The surface our binder covers is a mixed one. It takes in an exposed strand of the target, helices on either side of it, and a loop at the strand's end. Greasy side chains, several arginines and a few acids sit close together there. The target is a GGDEF domain-containing protein from Ferroacidibacillus organovorans, a family best known for making the bacterial signal cyclic di-GMP. Nobody has measured affinity here: the structures and the binding outcomes alike are computed predictions.

Target sequence: MEQTRIFQALNRSVEMNGDAPLSIAIFDIDNFKEINDSFGHAVGDKVLQEISRRVIASFDPLIEVYFARYGGEEFVLATRNNVEGFIQWCERIRLEIAGTPVQASQQAIPVTVSVGITSQFQHIESNLISRMLQEADEAMYHAKRSGKNRTMCM

Starting binder, a 79-residue minibinder: QYDAIAARLYGDDDDDDDPDYFVLFYSPNYVILVAFNRDRDPPYTLSAQDAATGELVTYDFANEDDAADFLEQLLLRAR

In the modelled complex, the binder's first strand lies along the target strand. The backbones of binder Phe22, Leu24 and Tyr26 pair with target Arg69, Phe67 and Val65. The binder's second helix, residues 64 to 76 or so, runs over target Arg5, Ile6, Ala9 and Arg12. We now change the binder a few residues at a time, always starting from the best design so far, the parent.

The first mutant puts phenylalanine in place of Tyr10, Leu24 and Tyr26. Predicted effect: unfavorable for binding. Tyr10, on the first helix, packs on target Arg53; Phe10 reaches more, touching Gln49, Ser52, Arg53 and Ile56. Phe24 and Phe26 keep the strand contacts of the residues they replace. So the contacts don't explain the loss, and the parent stays.

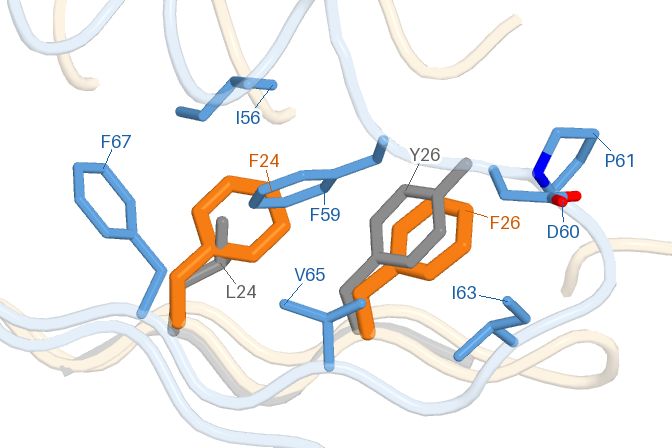
Phenylalanine in place of Leu24 and Tyr26, with old side chains gray, new ones orange and target residues blue, among them Ile56, Phe59, Pro61 and Phe67. Only one of the repeated predictions is pictured each time, with dashes for its possible hydrogen bonds; the text goes by what most predictions agree on, which may be fewer bonds.

Next come leucine in place of Gln1, threonine in place of Phe22 and asparagine in place of Phe25. Here is the computed call: binding is sharply down, and the model no longer settles on a reliable docked structure. In the parent, Phe22 packs on target Phe67, Ala68 and Arg69, and Phe25 on Ala9 and Tyr66, while Gln1 touches nothing steadily. A likely reason is that two large greasy side chains on the central strand give way to smaller, more polar ones. The parent stays.

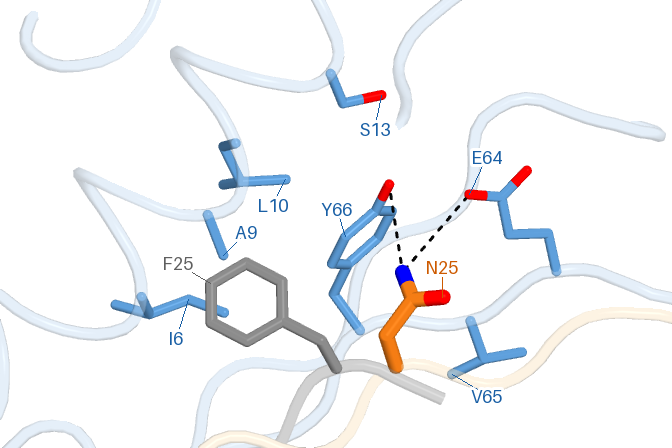
Asparagine in place of Phe25, near target Ala9, Val65 and Tyr66.

Now phenylalanine replaces Tyr21 and Leu24, and tyrosine replaces Asp65. What this mutant does to predicted binding, relative to the parent, is reduce it. Phe21 and Phe24 keep their packing, and Phe21 adds target Ile6. On the second helix, Asp65 gives up its salt bridge with target Arg5, and the neighboring Asp69 loses its own bridge to that arginine. Losing both charge pairs may be the cost, though three mutations share the result. We keep the parent.

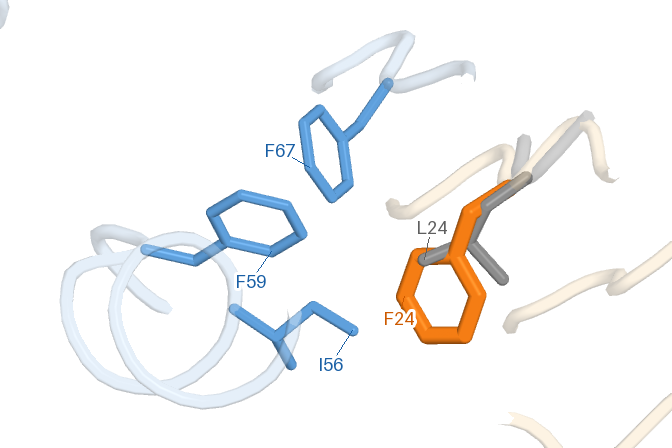
Phenylalanine in place of Leu24, beside target Ile56, Phe59 and Phe67.

The next mutant has phenylalanine in place of Tyr10 and alanine in place of Leu24. Together they are predicted to weaken binding to the target. Phe10 trades target Arg53 for Gln49 and Ser52. Ala24 still pairs through its backbone with Phe67 but loses all its packing on Ile56, Phe59 and Phe67. Alanine is probably too small to cover that greasy patch. The parent holds.

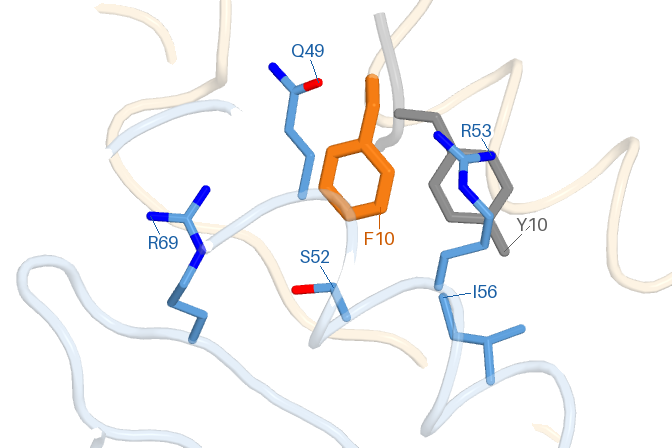
Phenylalanine in place of Tyr10, near target Gln49, Ser52, Arg53 and Ile56.

Take tryptophan in place of Phe22, with tyrosine again in place of Asp65. Predicted effect: neutral for binding. Trp22 keeps the parent's contacts and adds target Ser52 and Phe75. Tyr65 again gives up the salt bridge with Arg5, but this time Asp69 keeps its own. Perhaps the larger aromatic surface offsets the lost charge pair; the two mutations can't be separated. With no gain, the parent stays.

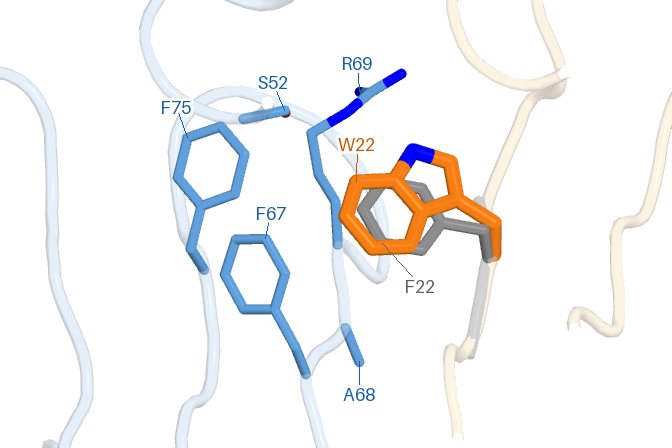
Tryptophan in place of Phe22, near target Ser52, Phe67, Arg69 and Phe75.

Asparagine in place of Asp12, isoleucine in place of Tyr26 and glutamine in place of Glu64 come as a set. The computed call is that binding is down. Asp12, in a loop, loses only a slight contact with target Lys46. Ile26 holds on to Phe59 but drops Pro61 and Val65. At the start of the second helix, Glu64 makes hydrogen bonds to Thr4 and to the backbone of Arg5; Gln64 makes neither. Losing an aromatic ring and a negative charge beside an arginine could each contribute. The parent remains.

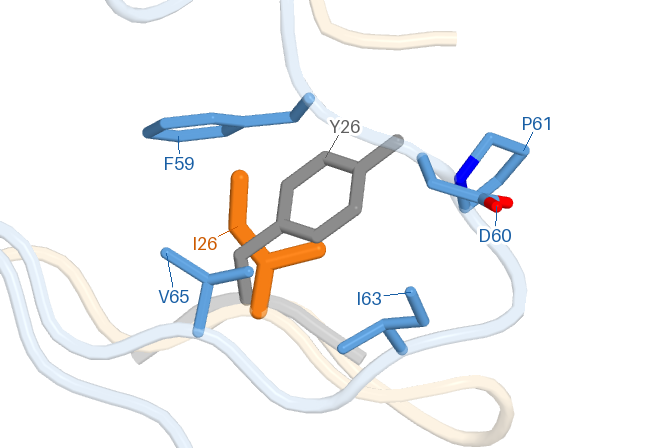
Isoleucine in place of Tyr26, near target Phe59, Pro61 and Val65.

Three neighbors change next: tyrosine in place of Leu24, aspartate in place of Tyr26 and arginine in place of Ser27. What this mutant does to predicted binding is reduce it by a wide margin. Tyr24 only grazes target Val65 and Tyr66, Asp26 only grazes Glu64, and Arg27 is no better placed against Pro61. The strand's backbone pairing at 24 and 26 goes too. One plausible problem is Asp26, an acid near the target's own acid where a ring used to pack. We return to the parent.

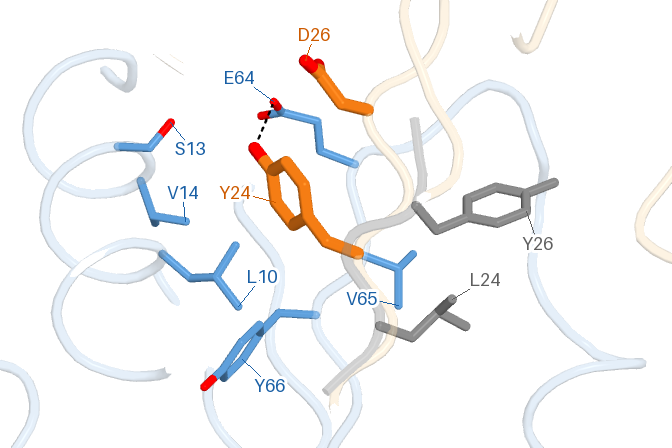
Tyrosine in place of Leu24 and aspartate in place of Tyr26, with the old binder laid onto the new pose near target Glu64, Val65 and Tyr66.

Then glutamine replaces Ser27 and lysine replaces Glu64. This pair is predicted to weaken binding greatly, and the docked position becomes unreliable. Ser27 had packed on target Glu64, and the binder's Glu64 had bonded to Thr4 and to the backbone of Arg5. Lysine reverses the charge next to Arg5, so repulsion is a reasonable suspect. The parent stays.

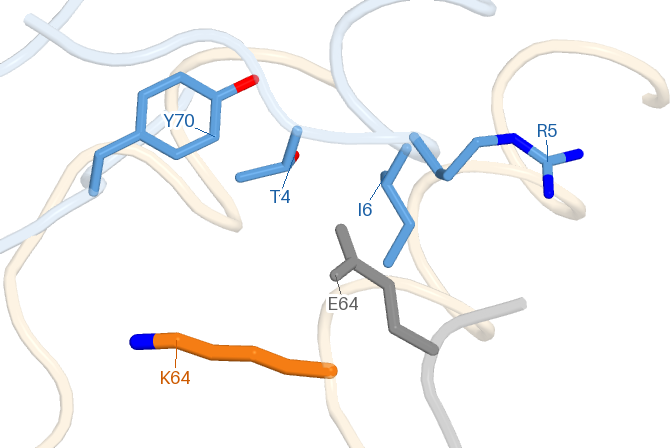
Lysine in place of Glu64, laid onto the earlier design's pose near target Thr4, Arg5 and Ile6.

Tyrosine returns in place of Leu24, now with valine in place of Phe25. Predicted effect: favorable for binding. Tyr24 keeps the packing on target Ile56, Phe59 and Phe67, as well as the backbone pairing. Val25 keeps Tyr66 but lets go of Ala9. Nearby, the side chain of Tyr26 gains a hydrogen bond to the backbone of Pro61. Tyrosine seems able to cover the greasy patch with a ring, but the credit belongs to the pair. This mutant becomes the parent.

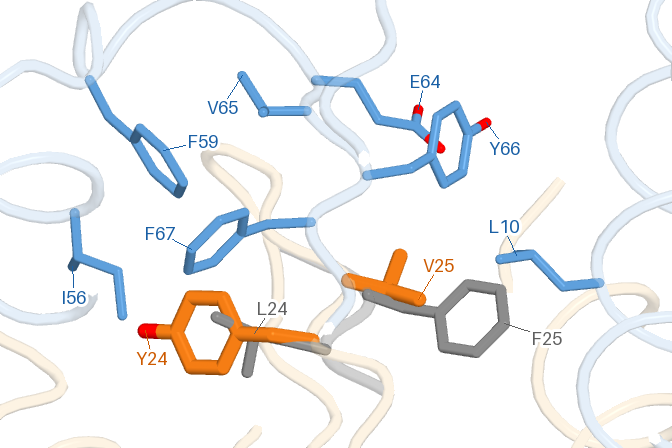
Tyrosine in place of Leu24 and valine in place of Phe25, near target Ile56, Phe59, Tyr66 and Phe67.

On this new parent, isoleucine replaces Tyr24, valine replaces Tyr26 and threonine replaces Ser27. The computed call: binding is down. Ile24 loses target Phe59. Val26 loses Pro61, both the packing and the hydrogen bond, though it picks up Val65. Thr27 makes only slight contact with Glu64. Swapping two aromatic rings for smaller aliphatic side chains probably hurts, even though Asp18 gains a salt bridge with Arg69. The parent is unchanged.

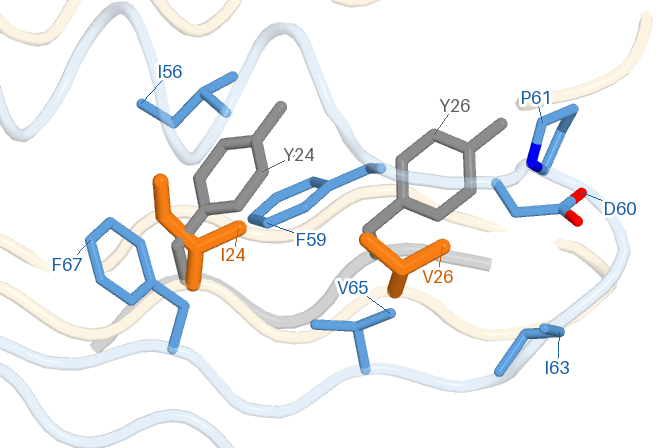
Isoleucine in place of Tyr24 and valine in place of Tyr26, near target Ile56, Phe59, Pro61 and Phe67.

The following mutant has methionine in place of Asp18 and valine in place of Tyr26. What it does to predicted binding, relative to the parent, is reduce it. Asp18 sits in the loop before the first strand, uncomfortably near target Asp45. Met18 packs on Leu48, Gln49 and Arg69 instead. Val26, however, keeps Phe59 and loses both contacts with Pro61. The loss at 26 may outweigh whatever methionine brings. We keep the parent.

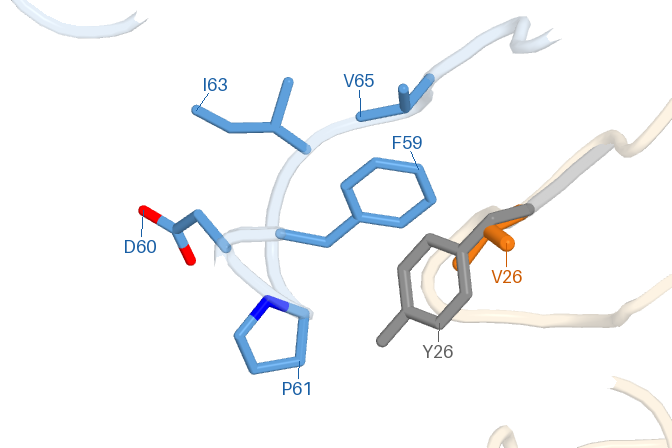
Valine in place of Tyr26, near target Phe59, Pro61 and Val65.

Isoleucine in place of Tyr24 and valine in place of Tyr26 now appear without the threonine. The pair is predicted to weaken binding to the target. Again Ile24 loses Phe59, and Val26 loses Pro61. Tyr2, near the binder's start, moves in on both of those target residues, without rescuing the prediction. So the threonine isn't needed for the loss, which fits a need for aromatic surface here. The parent stays.

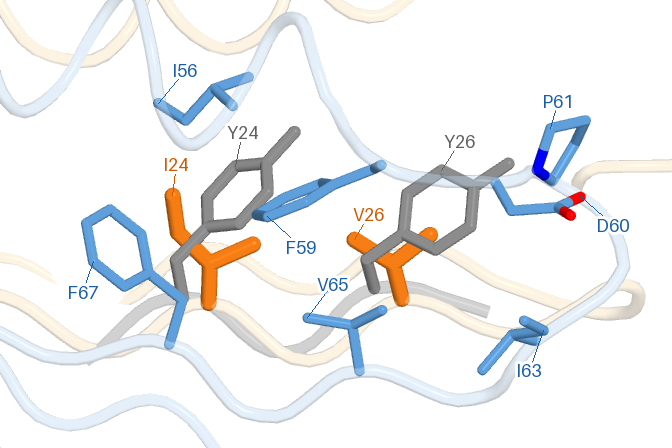
Isoleucine in place of Tyr24 and valine in place of Tyr26, without the change at 27, near target Ile56, Phe59, Pro61 and Phe67.

Next, phenylalanine replaces Tyr26, valine replaces Glu72 and glutamate replaces Arg79. Predicted effect: unfavorable for binding. Phe26 still packs on target Phe59 and Pro61 but can't make tyrosine's hydrogen bond to the Pro61 backbone. On the second helix, Val72 packs on Ala9 and loses the salt bridge with Arg12. At the tail, Glu79 loses Arg79's contacts with Asn17. Several polar contacts vanish together, which may be why. No change of parent.

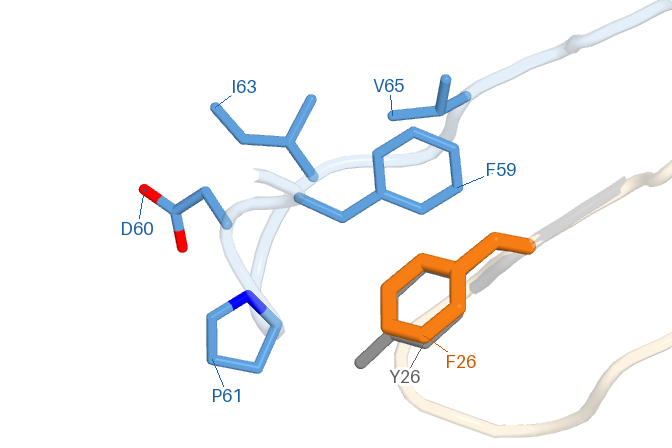
Phenylalanine in place of Tyr26, near target Phe59, Pro61 and Val65.

Here we have tyrosine in place of Val23, aspartate in place of Glu64 and glutamate in place of Ala68. The computed call is that binding is far down, and the binder shifts on the target. Val23 had packed on target Ile6 and Phe7; Tyr23 lands on Arg5, Ala9 and Ala68. Asp64 and Glu68 even form new salt bridges, with Arg5 and Arg12. Those don't save it, and bulk where valine and alanine used to fit may be what displaces the binder. The parent stays.

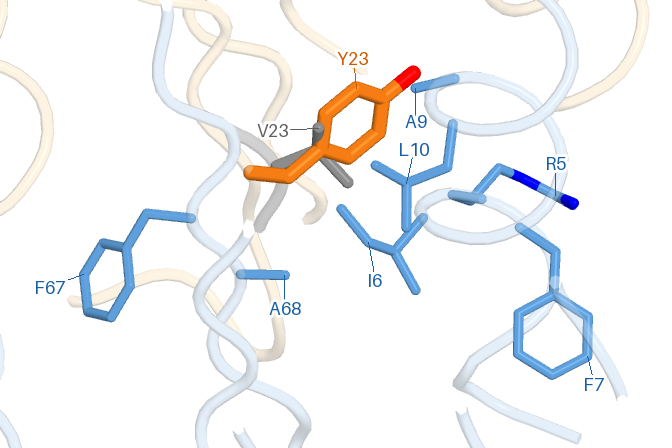
Tyrosine in place of Val23, near target Arg5, Ile6, Phe7 and Ala9.

Now aspartate replaces Tyr10, isoleucine replaces Tyr24 and threonine replaces Val31. What this mutant does to predicted binding is reduce it. Tyr10 had packed on target Arg53 and Ile56, while Asp10 only brushes Gln49. Ile24 once more loses Phe59. Residue 31 has no steady contact before or after. Two rings are lost from the interface, a likely cost. The parent holds.

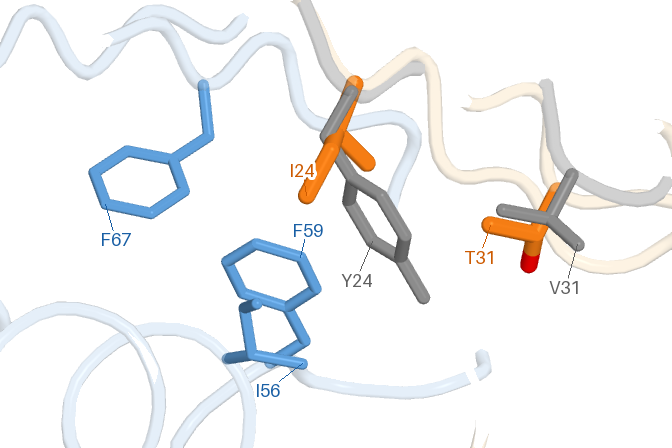
Isoleucine in place of Tyr24 and threonine in place of Val31, with target Ile56, Phe59 and Phe67.

Leucine in place of Phe22, histidine in place of Glu64 and serine in place of Glu72 are tried together. They are predicted to weaken binding severely, with no trustworthy docked arrangement. The parent uses Phe22 on target Phe67, Ala68 and Arg69, Glu64 on Arg5 and Ile6, and Glu72 in a salt bridge with Arg12. The mutant removes an aromatic ring and two acids that face arginines, and that combination is a fair suspect. We stay with the parent.

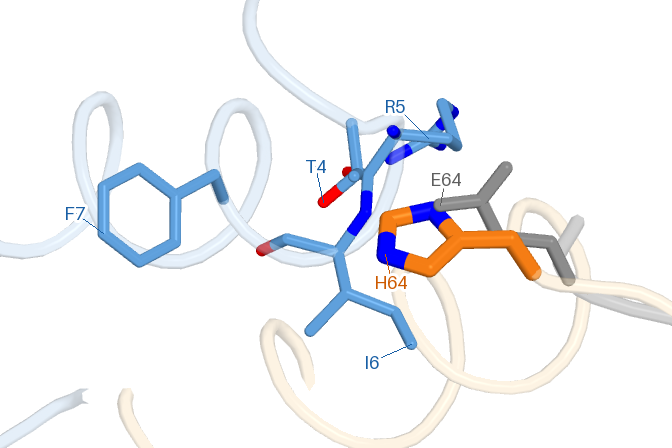
Histidine in place of Glu64, laid onto the earlier design's pose near target Thr4, Arg5, Ile6 and Phe7.

Methionine comes back in place of Asp18, with threonine in place of Ser27 and phenylalanine in place of Leu71. Predicted effect: favorable for binding. Met18 packs on target Leu48, Gln49, Arg69 and Phe75, and the acid near Asp45 is gone. Thr27 keeps Ser27's packing on Glu64. On the second helix, Phe71 packs firmly on Ile6 and Leu10, where Leu71 made slight contact. Less charge repulsion and more greasy surface plausibly help, but the three share the credit. This is the new parent.

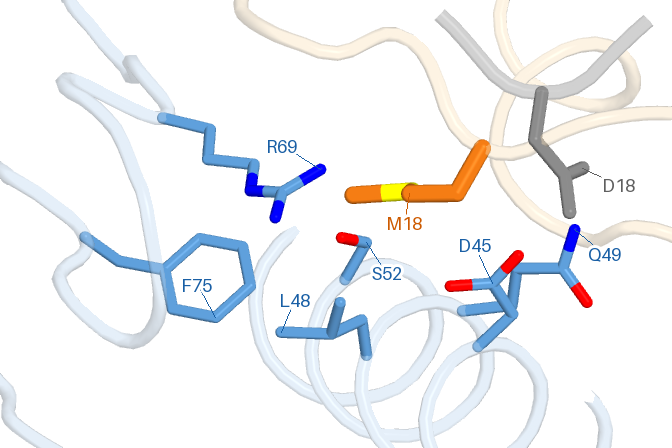
Methionine in place of Asp18, near target Asp45, Leu48, Gln49, Arg69 and Phe75.

From there, aspartate replaces Tyr10, lysine replaces Asp20 and valine replaces Tyr26. The computed call: binding is far down. Asp10 gives up the packing on target Arg53, though its backbone bonds to Gln49. Lys20, at the start of the first strand, lies close to Arg69, as Asp20 did, but now with the same charge. Val26 loses Pro61. Lost rings and that like charge may all count. The parent stays.

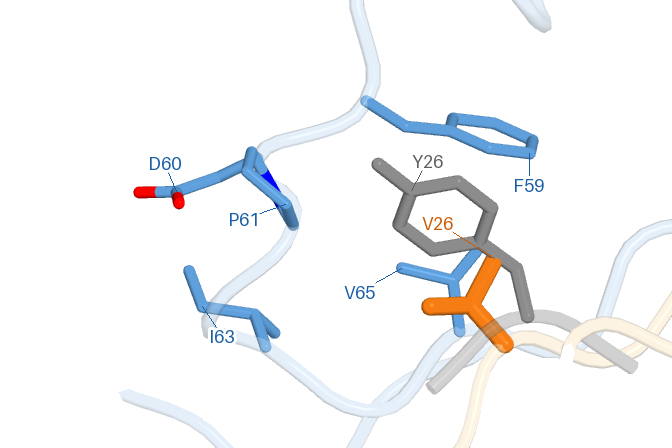
Valine in place of Tyr26, near target Phe59, Pro61 and Val65.

Then asparagine replaces Tyr2, aspartate replaces Met18 and serine replaces Thr27. What this mutant does to predicted binding, relative to the parent, is reduce it. Residue 2 has no steady contact either way, and Ser27 still packs on target Glu64. Asp18 forms a salt bridge with Arg69 but sits near Asp45 again and loses Met18's packing. The one charge pair apparently doesn't repay that. The parent is kept.

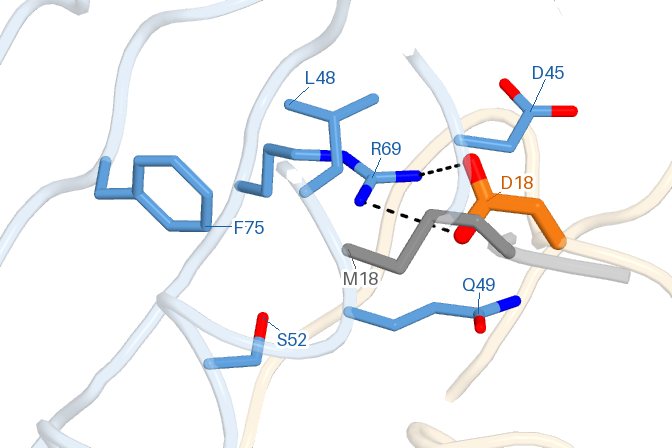
Aspartate in place of Met18, near target Asp45, Leu48, Gln49, Arg69 and Phe75.

That leaves the mutant with Met18, Thr27 and Phe71, built on Tyr24 and Val25, as the overall best. It is predicted to bind far better than the starting design.

Final binder: QYDAIAARLYGDDDDDDMPDYFVYVYTPNYVILVAFNRDRDPPYTLSAQDAATGELVTYDFANEDDAADFFEQLLLRAR

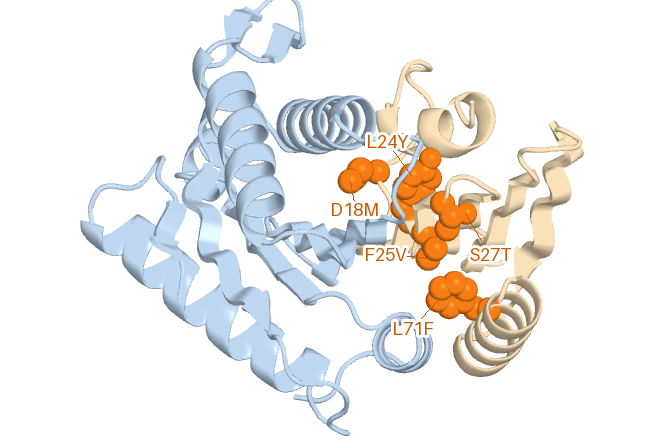
The whole final complex, with the target pale blue, the binder pale orange and the side chains that differ from the start shown as orange spheres.

So what does this target want from a binder? The predictions favor a strand that pairs with the target strand and carries aromatic side chains at 22, 24 and 26. At 22, phenylalanine serves well and tryptophan looks tolerable, while threonine and leucine appear only in mutants that lose their docking. At 24, tyrosine covers target Ile56, Phe59 and Phe67; alanine, isoleucine and phenylalanine all sit in weaker mutants. At 26, every replacement for tyrosine does too, whether phenylalanine, isoleucine, valine or aspartate. These mutations always had company, so the pattern is suggestive, not proof.

Beside the strand, position 18 seems to want a nonpolar, flexible side chain such as methionine, away from the charge of target Asp45. Tyr10 looks worth keeping against Arg53. Valine suits position 25, and phenylalanine at 71 reaches Ile6 and Leu10, though each arrived with partners.

On the second helix, the predictions favor acids facing the target's arginines: Glu64, Asp65 and Asp69 toward Arg5, and Glu72 toward Arg12. The evidence is firmest for Glu64, whose every substitute came in a weaker mutant. Asp65 looks more forgiving, since tyrosine there was once neutral.

What to avoid follows from the same chemistry: positive charge near Arg5 or Arg69, negative charge near Asp45 or Glu64, and extra bulk at 23 and 68, where small side chains fit. A new salt bridge is not enough if it costs the greasy packing or moves the binder.